Q: What is the target?

A: A lumazine-binding domain-containing protein from Mamiellales algae, or possibly one domain of it.

Q: Where is the site, given these starting sequences?

Target: MMMTSSVASVATLRSRSSAAMRGGGVGGAGRGARVSRPGGGCRRAGGDGDDGGRRARRRMRGAPRALFTGLVQGKARVEAFETLDGEFARLTLGFPSGTLDGIRIGASVAVNGTCLTVTRVDGVDACVGSSASKTASFDLIVETLRATNLGKLQVGGEVNYERSARVGDEIGGHTVSGHVHCTAAITAVEDTEHNRKVVFKLSDVGLIKYVLPKGFISVDGCSLTVGEVNKTTGEFNVWLIPETLRVTVLGNKSVGDDVNLEIESQTQVIVDTIERYMAERGM

Starting minibinder: MTKEEREKFLEKLAKELSKMAMEEIKKHPEIYGMPPNALDNMSDEEKEHLFELILDVVKEYNQ

A model of the two together, with the target as the first chain:
Amino acid sequence: MMMTSSVASVATLRSRSSAAMRGGGVGGAGRGARVSRPGGGCRRAGGDGDDGGRRARRRMRGAPRALFTGLVQGKARVEAFETLDGEFARLTLGFPSGTLDGIRIGASVAVNGTCLTVTRVDGVDACVGSSASKTASFDLIVETLRATNLGKLQVGGEVNYERSARVGDEIGGHTVSGHVHCTAAITAVEDTEHNRKVVFKLSDVGLIKYVLPKGFISVDGCSLTVGEVNKTTGEFNVWLIPETLRVTVLGNKSVGDDVNLEIESQTQVIVDTIERYMAERGM
Amino acid sequence: MTKEEREKFLEKLAKELSKMAMEEIKKHPEIYGMPPNALDNMSDEEKEHLFELILDVVKEYNQ
Repeated sequence: MMMTSSVASVATLRSRSSAAMRGGGVGGAGRGARVSRPGGGCRRAGGDGDDGGRRARRRMRGAPRALFTGLVQGKARVEAFETLDGEFARLTLGFPSGTLDGIRIGASVAVNGTCLTVTRVDGVDACVGSSASKTASFDLIVETLRATNLGKLQVGGEVNYERSARVGDEIGGHTVSGHVHCTAAITAVEDTEHNRKVVFKLSDVGLIKYVLPKGFISVDGCSLTVGEVNKTTGEFNVWLIPETLRVTVLGNKSVGDDVNLEIESQTQVIVDTIERYMAERGM
Repeated sequence: MTKEEREKFLEKLAKELSKMAMEEIKKHPEIYGMPPNALDNMSDEEKEHLFELILDVVKEYNQ
């Protein structure tokens, strides 16, 4: 059985909804997703940390965190992917007409769940030629290329996108930081008349403990409810509804394809708290 | 121990762990990427969901 997707995330307004798939799918918040802070916004999430992409590093991070909901706003097309000096790449994405209205250099956009910062915007409104669209470019550091599926992007491919939420936006999904914890490979796909079950195997099997049945997880930036989990094999599944299949890249992925995973913060607290409790009691 | 007694014990443990998890969020929300007032706006449904996740994990540890 499935399913249900529930949303536990609360933002400033906290109107949670048990959205779609409830957790996945098109968000209605695209319009209000401008970054509310100037510049700098997604570096931490774009690679695993603003200072080096490692665990951390320890110091206090300097920039405020971007806020995403896991309600993917749509798909963007890879227009260019250029490697610079072997240490960085520049990604240029083409967006559907009107979806970049109000975007500025320095804005945060989650791309397959990876928070990236806009470095360039080009193009014209679609009224001329009707096929014209705007593009946005992003710099990808080495850690982002290694730790996410963004290092495998090819021209002509598609990615999920979500512009960062603004204060006052209705929040579905759950809180998504844009910090990818690991990737996962699709190991099985099962289609039914209206739905699709997808099985993922984590690239870092040690993180499977943070994937809980009925909990939430971000998959390529899409907020989804976890179905079954196999801790021995490092696999979990989700059930995708038609809207999610249409709006996100998950409708077009096949066995062997990779996705980006972000563990839900609340789930991480749960598991770490329980483990600490059990360890203190010799369990 | 009966099945009912074990379930009541596990529910009581899950309630205690829910309080501990909420206290951790309140004490150090920034470590988990949460805003300082993350708990202030948590609905009853969200709290029930948290409890159910914890209860499921606790049941798994006791198998």

A: Mainly along a target helix, from Ser265 to Arg281, and a neighbouring patch including Leu212, Lys214 and Lys231. The binder offers two helices and their connecting loop. All structures and effects here are computed, not measured. Residues numbered up to 63 are the binder's unless stated otherwise; higher numbers are the target's. Each variant is built on and compared with the incumbent, the best design so far.

Q: What does glutamine in place of Gly33 do?

A: It is predicted to weaken binding. This loop position trades a glancing contact with Arg65 for equally faint ones with Ser177 and His179. The binder shifts, gaining a Glu16–Arg281 salt bridge and a Tyr32–Asp272 hydrogen bond, but His49 loses its hydrogen bond to the Lys214 backbone and Leu53 leaves Lys214 and Gly215. Those losses seem to outweigh the gains.

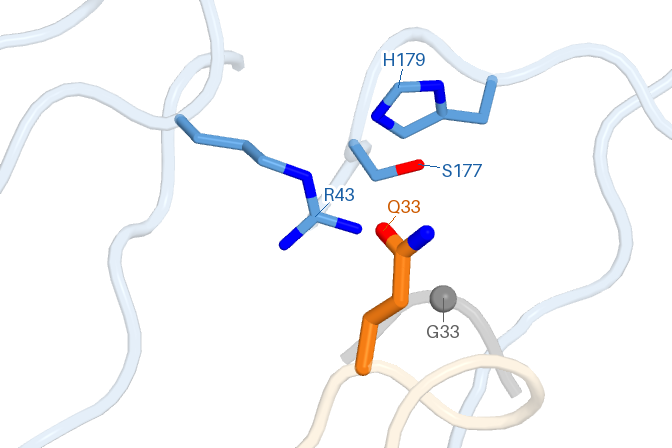
Glutamine (orange) in place of Gly33 (gray), near target Arg43, Ser177 and His179 (blue). Here and below, any dashes link polar atoms that lie close in one sampled model; only those that persist from model to model count as bonds in the text.

Q: And glutamine in place of Glu24, with methionine in place of Tyr61?

A: Affinity is expected to be greatly reduced. In the incumbent, Glu24 on the first helix lies against Val269, and Tyr61 on the second covers Ile274 and Met278. The variant has no reliable placement, so its contacts cannot be read.

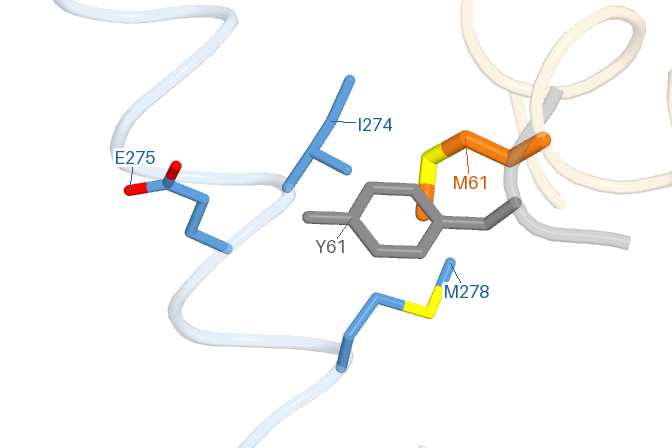
Methionine in place of Tyr61, with target Ile274, Glu275 and Met278.

Q: What about glutamine in place of Glu24 alone?

A: That is predicted to be strongly deleterious, again without dependable docking, so this change suffices for a large loss. Glutamine is similar in size and could presumably still reach Val269, which suggests that the negative charge matters, perhaps because Arg276 is nearby.

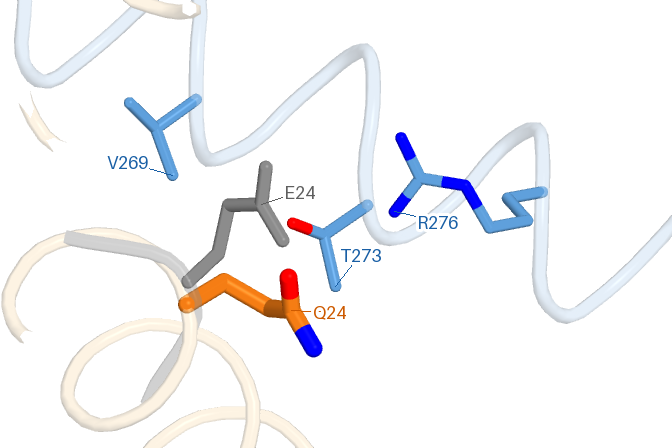
Glutamine in place of Glu24, overlaid on the earlier pose with target Val269, Thr273 and Arg276.

Q: Serine in place of Tyr32, and methionine in place of Ile54?

A: The pair is predicted to diminish binding sharply, leaving the binder's position uncertain. Tyr32 ordinarily rests on Gln268 and Val269 and makes a backbone hydrogen bond with Ser265, while Ile54 meets Ile270. Serine offers much less surface and methionine is more flexible, but their effects cannot be separated.

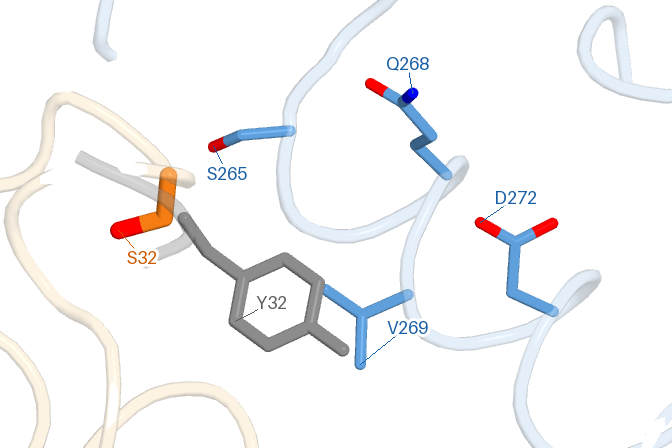
Serine in place of Tyr32, with target Ser265, Gln268, Val269 and Asp272.

Q: Leucine in place of Lys15, and aspartate in place of Glu23?

A: Together they are predicted to boost binding greatly, and this variant becomes the incumbent. Neither first-helix position touches the target consistently, before or after. The binder settles a little differently, but the contacts do not explain the gain, and neither change can be credited alone.

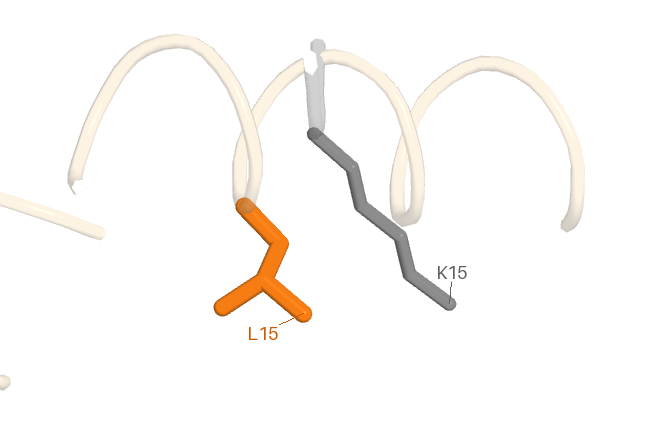
Leucine in place of Lys15, with no target residue close enough to draw.

Q: Isoleucine in place of Leu17, and glutamine in place of Glu45?

A: They are expected to reduce affinity. Position 17 keeps its contacts with Ile274 and Tyr277, and position 45 stays off the interface. The shifted binder even adds a Glu16–Tyr277 hydrogen bond and a His49–Lys214 contact, so the cause is unclear. Isoleucine's branching near the backbone may suit the helix less well.

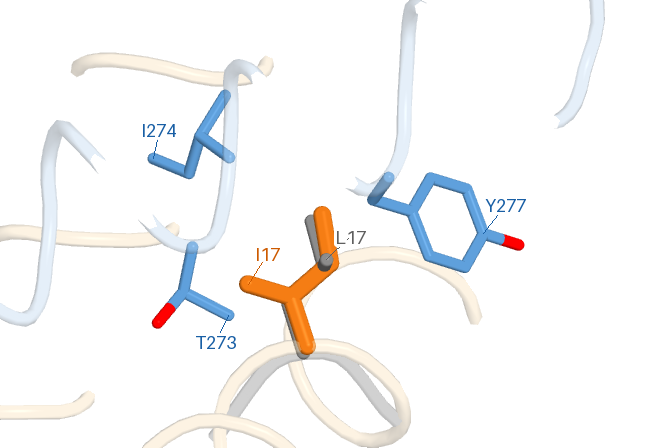
Isoleucine in place of Leu17, with target Thr273, Ile274 and Tyr277.

Q: How does methionine in place of Ile25 fare?

A: It is predicted to be deleterious. The longer side chain keeps Val269 and also reaches Gln266, but as the binder moves, Val58 meets Met278 and Ala21 comes away from Thr273. The extra reach may disturb the first helix's close seating.

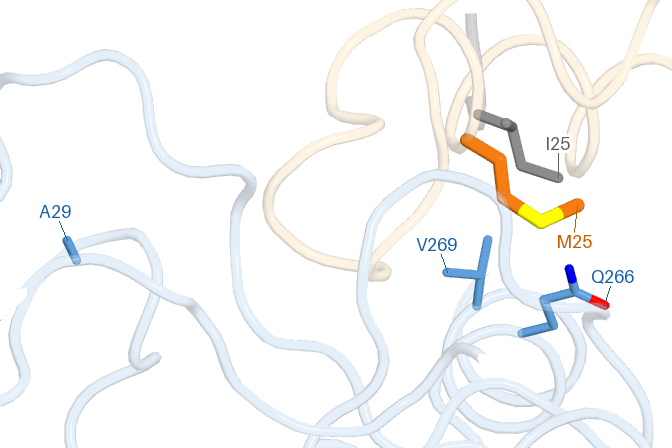
Methionine in place of Ile25, with target Ala29, Gln266 and Val269.

Q: Isoleucine in place of Tyr32, and phenylalanine in place of Leu53?

A: This variant is predicted to weaken binding severely, and no trustworthy arrangement emerges. It removes the ring lying over Gln268 and Val269 and adds bulk where Leu53 nestles against Lys214, Gly215 and Ile270. Either could be responsible.

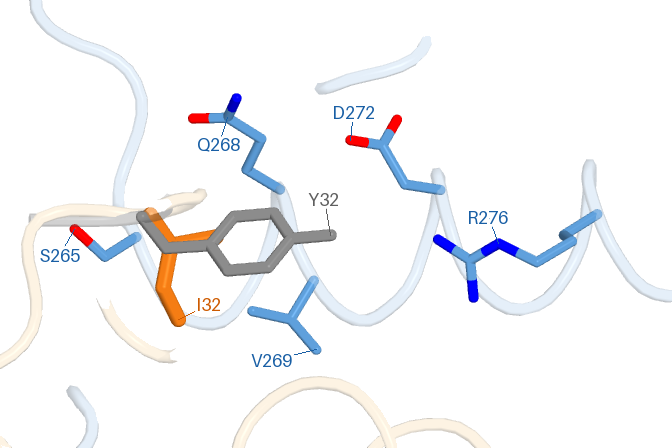
Isoleucine in place of Tyr32, overlaid on the earlier pose with target Ser265, Gln268, Val269, Asp272 and Arg276.

Q: What happens with alanine in place of Asp56?

A: Binding is predicted to diminish steeply. Asp56, on the second helix, forms a salt bridge with Lys214, whereas short, uncharged alanine makes no lasting contact. The binder shifts and Glu24 loses Val269, suggesting that the bridge helps position the whole interface.

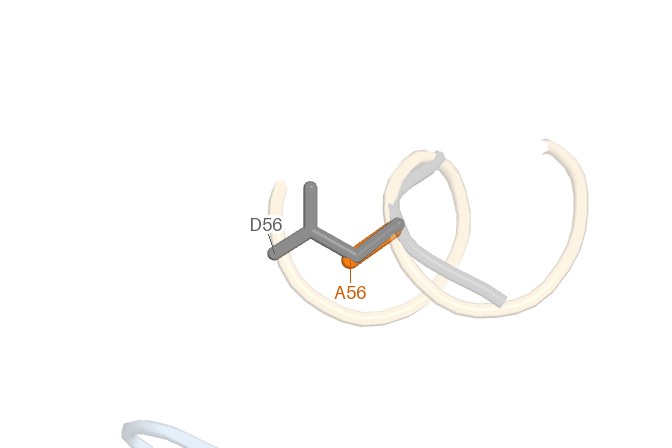
Alanine in place of Asp56, with no target residue close enough to draw.

Q: Aspartate in place of Glu24, and leucine in place of Met34?

A: These are expected to reduce affinity drastically, with no clear binding position. Glu24 normally touches Val269, and Met34, in the loop, touches Ser265. Aspartate preserves the charge and leucine the hydrophobicity, so reach or shape may matter at one position or both.

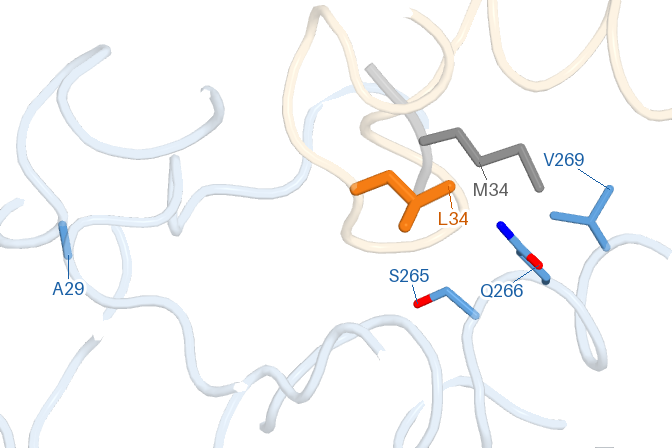
Leucine in place of Met34, with target Ala29, Ser265, Gln266 and Val269.

Q: And leucine in place of Ala21?

A: It is predicted to be highly deleterious. Alanine sits against Thr273, while leucine contacts Ile270 and Ile274 with the binder docked differently. Those partners suit leucine chemically, but the original arrangement probably has no room for it.

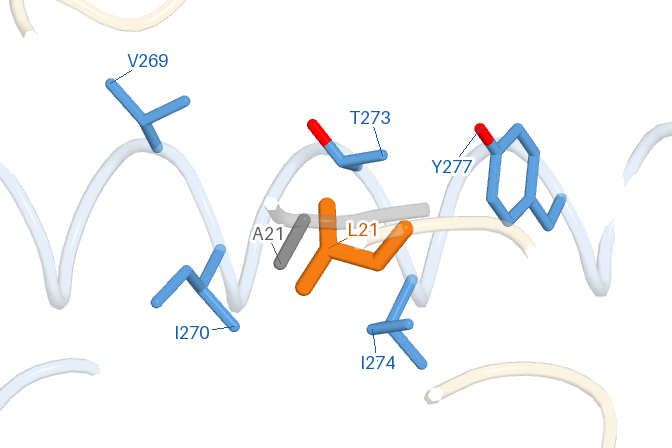
Leucine in place of Ala21, with target Val269, Ile270, Thr273, Ile274 and Tyr277.

Q: What of glutamate in place of Tyr32?

A: The change is predicted to weaken binding greatly, and the complex is too uncertain to interpret. Glutamate lacks the flat ring that covers Gln268 and Val269, and could bring negative charge near Asp272. A need for that ring would also fit the serine and isoleucine variants.

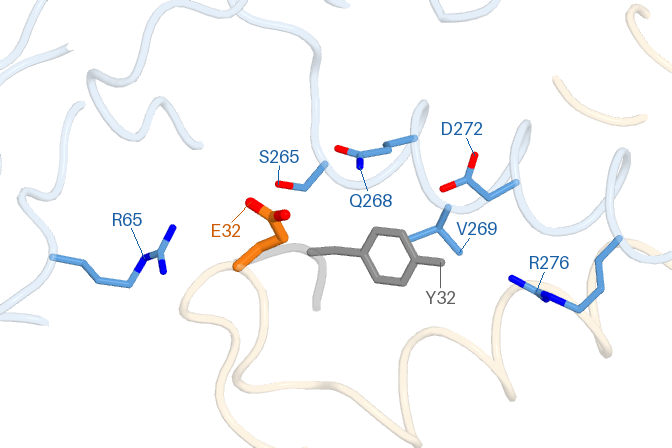
Glutamate in place of Tyr32, overlaid on the earlier pose with target residues including Ser265, Gln268, Val269 and Asp272.

Q: Arginine in place of Phe9, and lysine in place of Met20?

A: Affinity is expected to be much reduced. Met20 lies across Thr273 and Tyr277, but lysine only grazes Thr273, and Leu17 loses Ile274 as the binder moves. A charge probably suits this largely nonpolar surface poorly. Position 9 has no stable target contact either way, though it could contribute through the binder's fold.

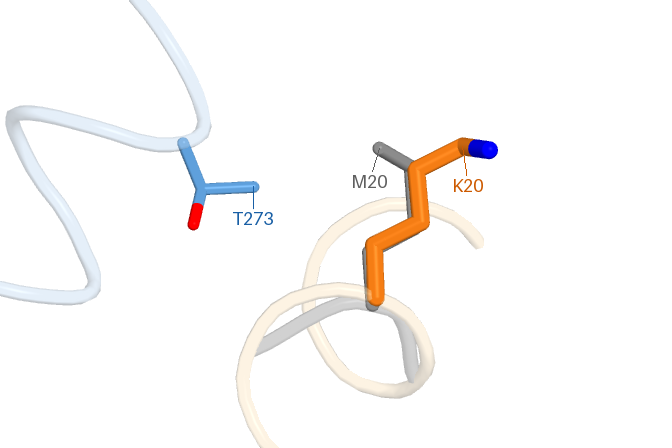
Lysine in place of Met20, with target Thr273.

Q: Serine in place of Asp56, and arginine in place of Glu60?

A: The combination is predicted to be severely deleterious, yielding no credible docking. These acids pair with Lys214 and Lys231, respectively. Neither replacement can form such a salt bridge, and arginine may repel Lys231.

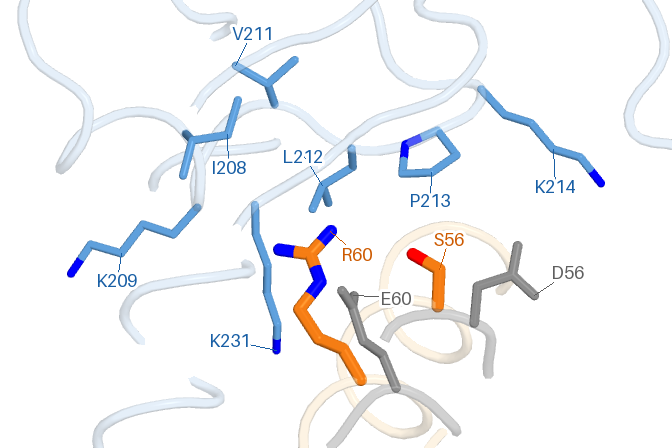
Serine and arginine in place of Asp56 and Glu60, with target residues including Leu212, Lys214 and Lys231.

Q: What does lysine in place of Glu48 do?

A: It is predicted to diminish binding. Neither side chain engages the target steadily from this spot on the second helix, although the binder shifts. Added positive charge near a target with many basic residues is only a possible explanation.

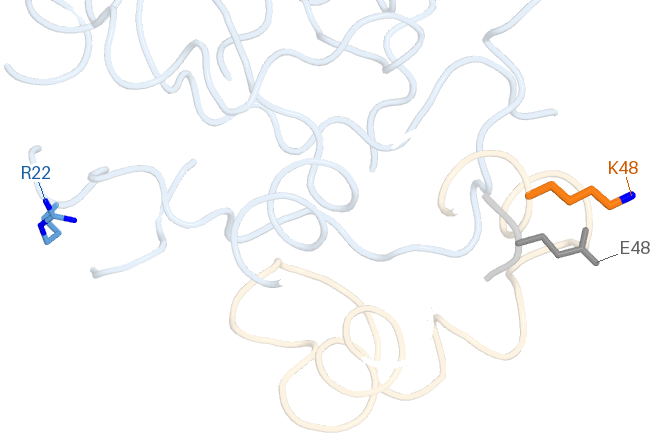
Lysine in place of Glu48, with target Arg22.

Q: And isoleucine in place of Tyr61?

A: It is expected to enhance affinity, making this the new incumbent. Tyrosine presses on Ile274 and Met278, while isoleucine just brushes them. Less contact does not itself explain a gain; the smaller side chain may let the binder settle better.

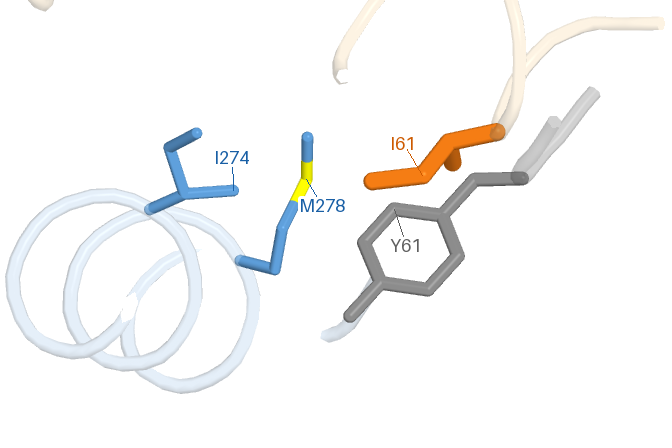
Isoleucine in place of Tyr61, with target Ile274 and Met278.

Q: Which design is best overall?

A: The one carrying Leu15, Asp23 and Ile61, which is predicted to strengthen binding greatly over the start. Its confidently modelled interface includes a Glu24–Arg276 salt bridge, consistent with charge mattering there.

Final minibinder: MTKEEREKFLEKLALELSKMAMDEIKKHPEIYGMPPNALDNMSDEEKEHLFELILDVVKEINQ

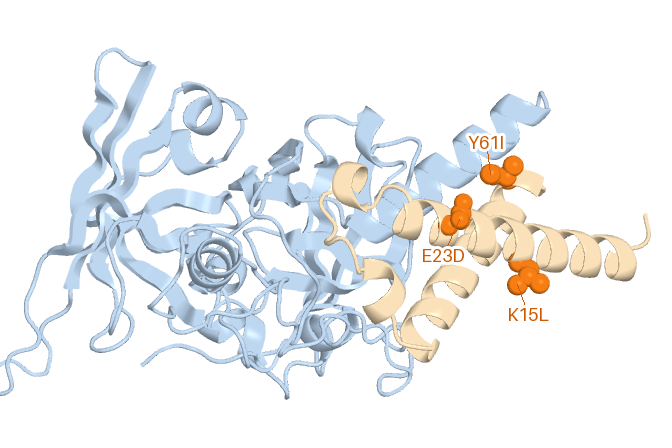
The final complex, with the target pale blue, the binder pale orange and the changed side chains as orange spheres.

Q: What does this target want from a binder?

A: The predictions favor a snug, largely nonpolar face along the target helix: Leu13, Leu17 and Met20 around Tyr277, a small Ala21 at Thr273, Ile25 and aromatic Tyr32 over Val269, and Met34 by Ser265. Leu50, Leu53, Ile54 and Val57 cover Ile270, Ile274 and Leu212, while His49 hydrogen-bonds to the Lys214 backbone. Around these, acidic Glu24, Asp56 and Glu60 meet Arg276, Lys214 and Lys231.

They also favor keeping Leu15 with Asp23, and isoleucine over tyrosine at 61. They argue against removing the acids at 24 and 56, enlarging Ala21, losing Tyr32's ring, or introducing glutamine at 33, methionine at 25 or lysine at 48.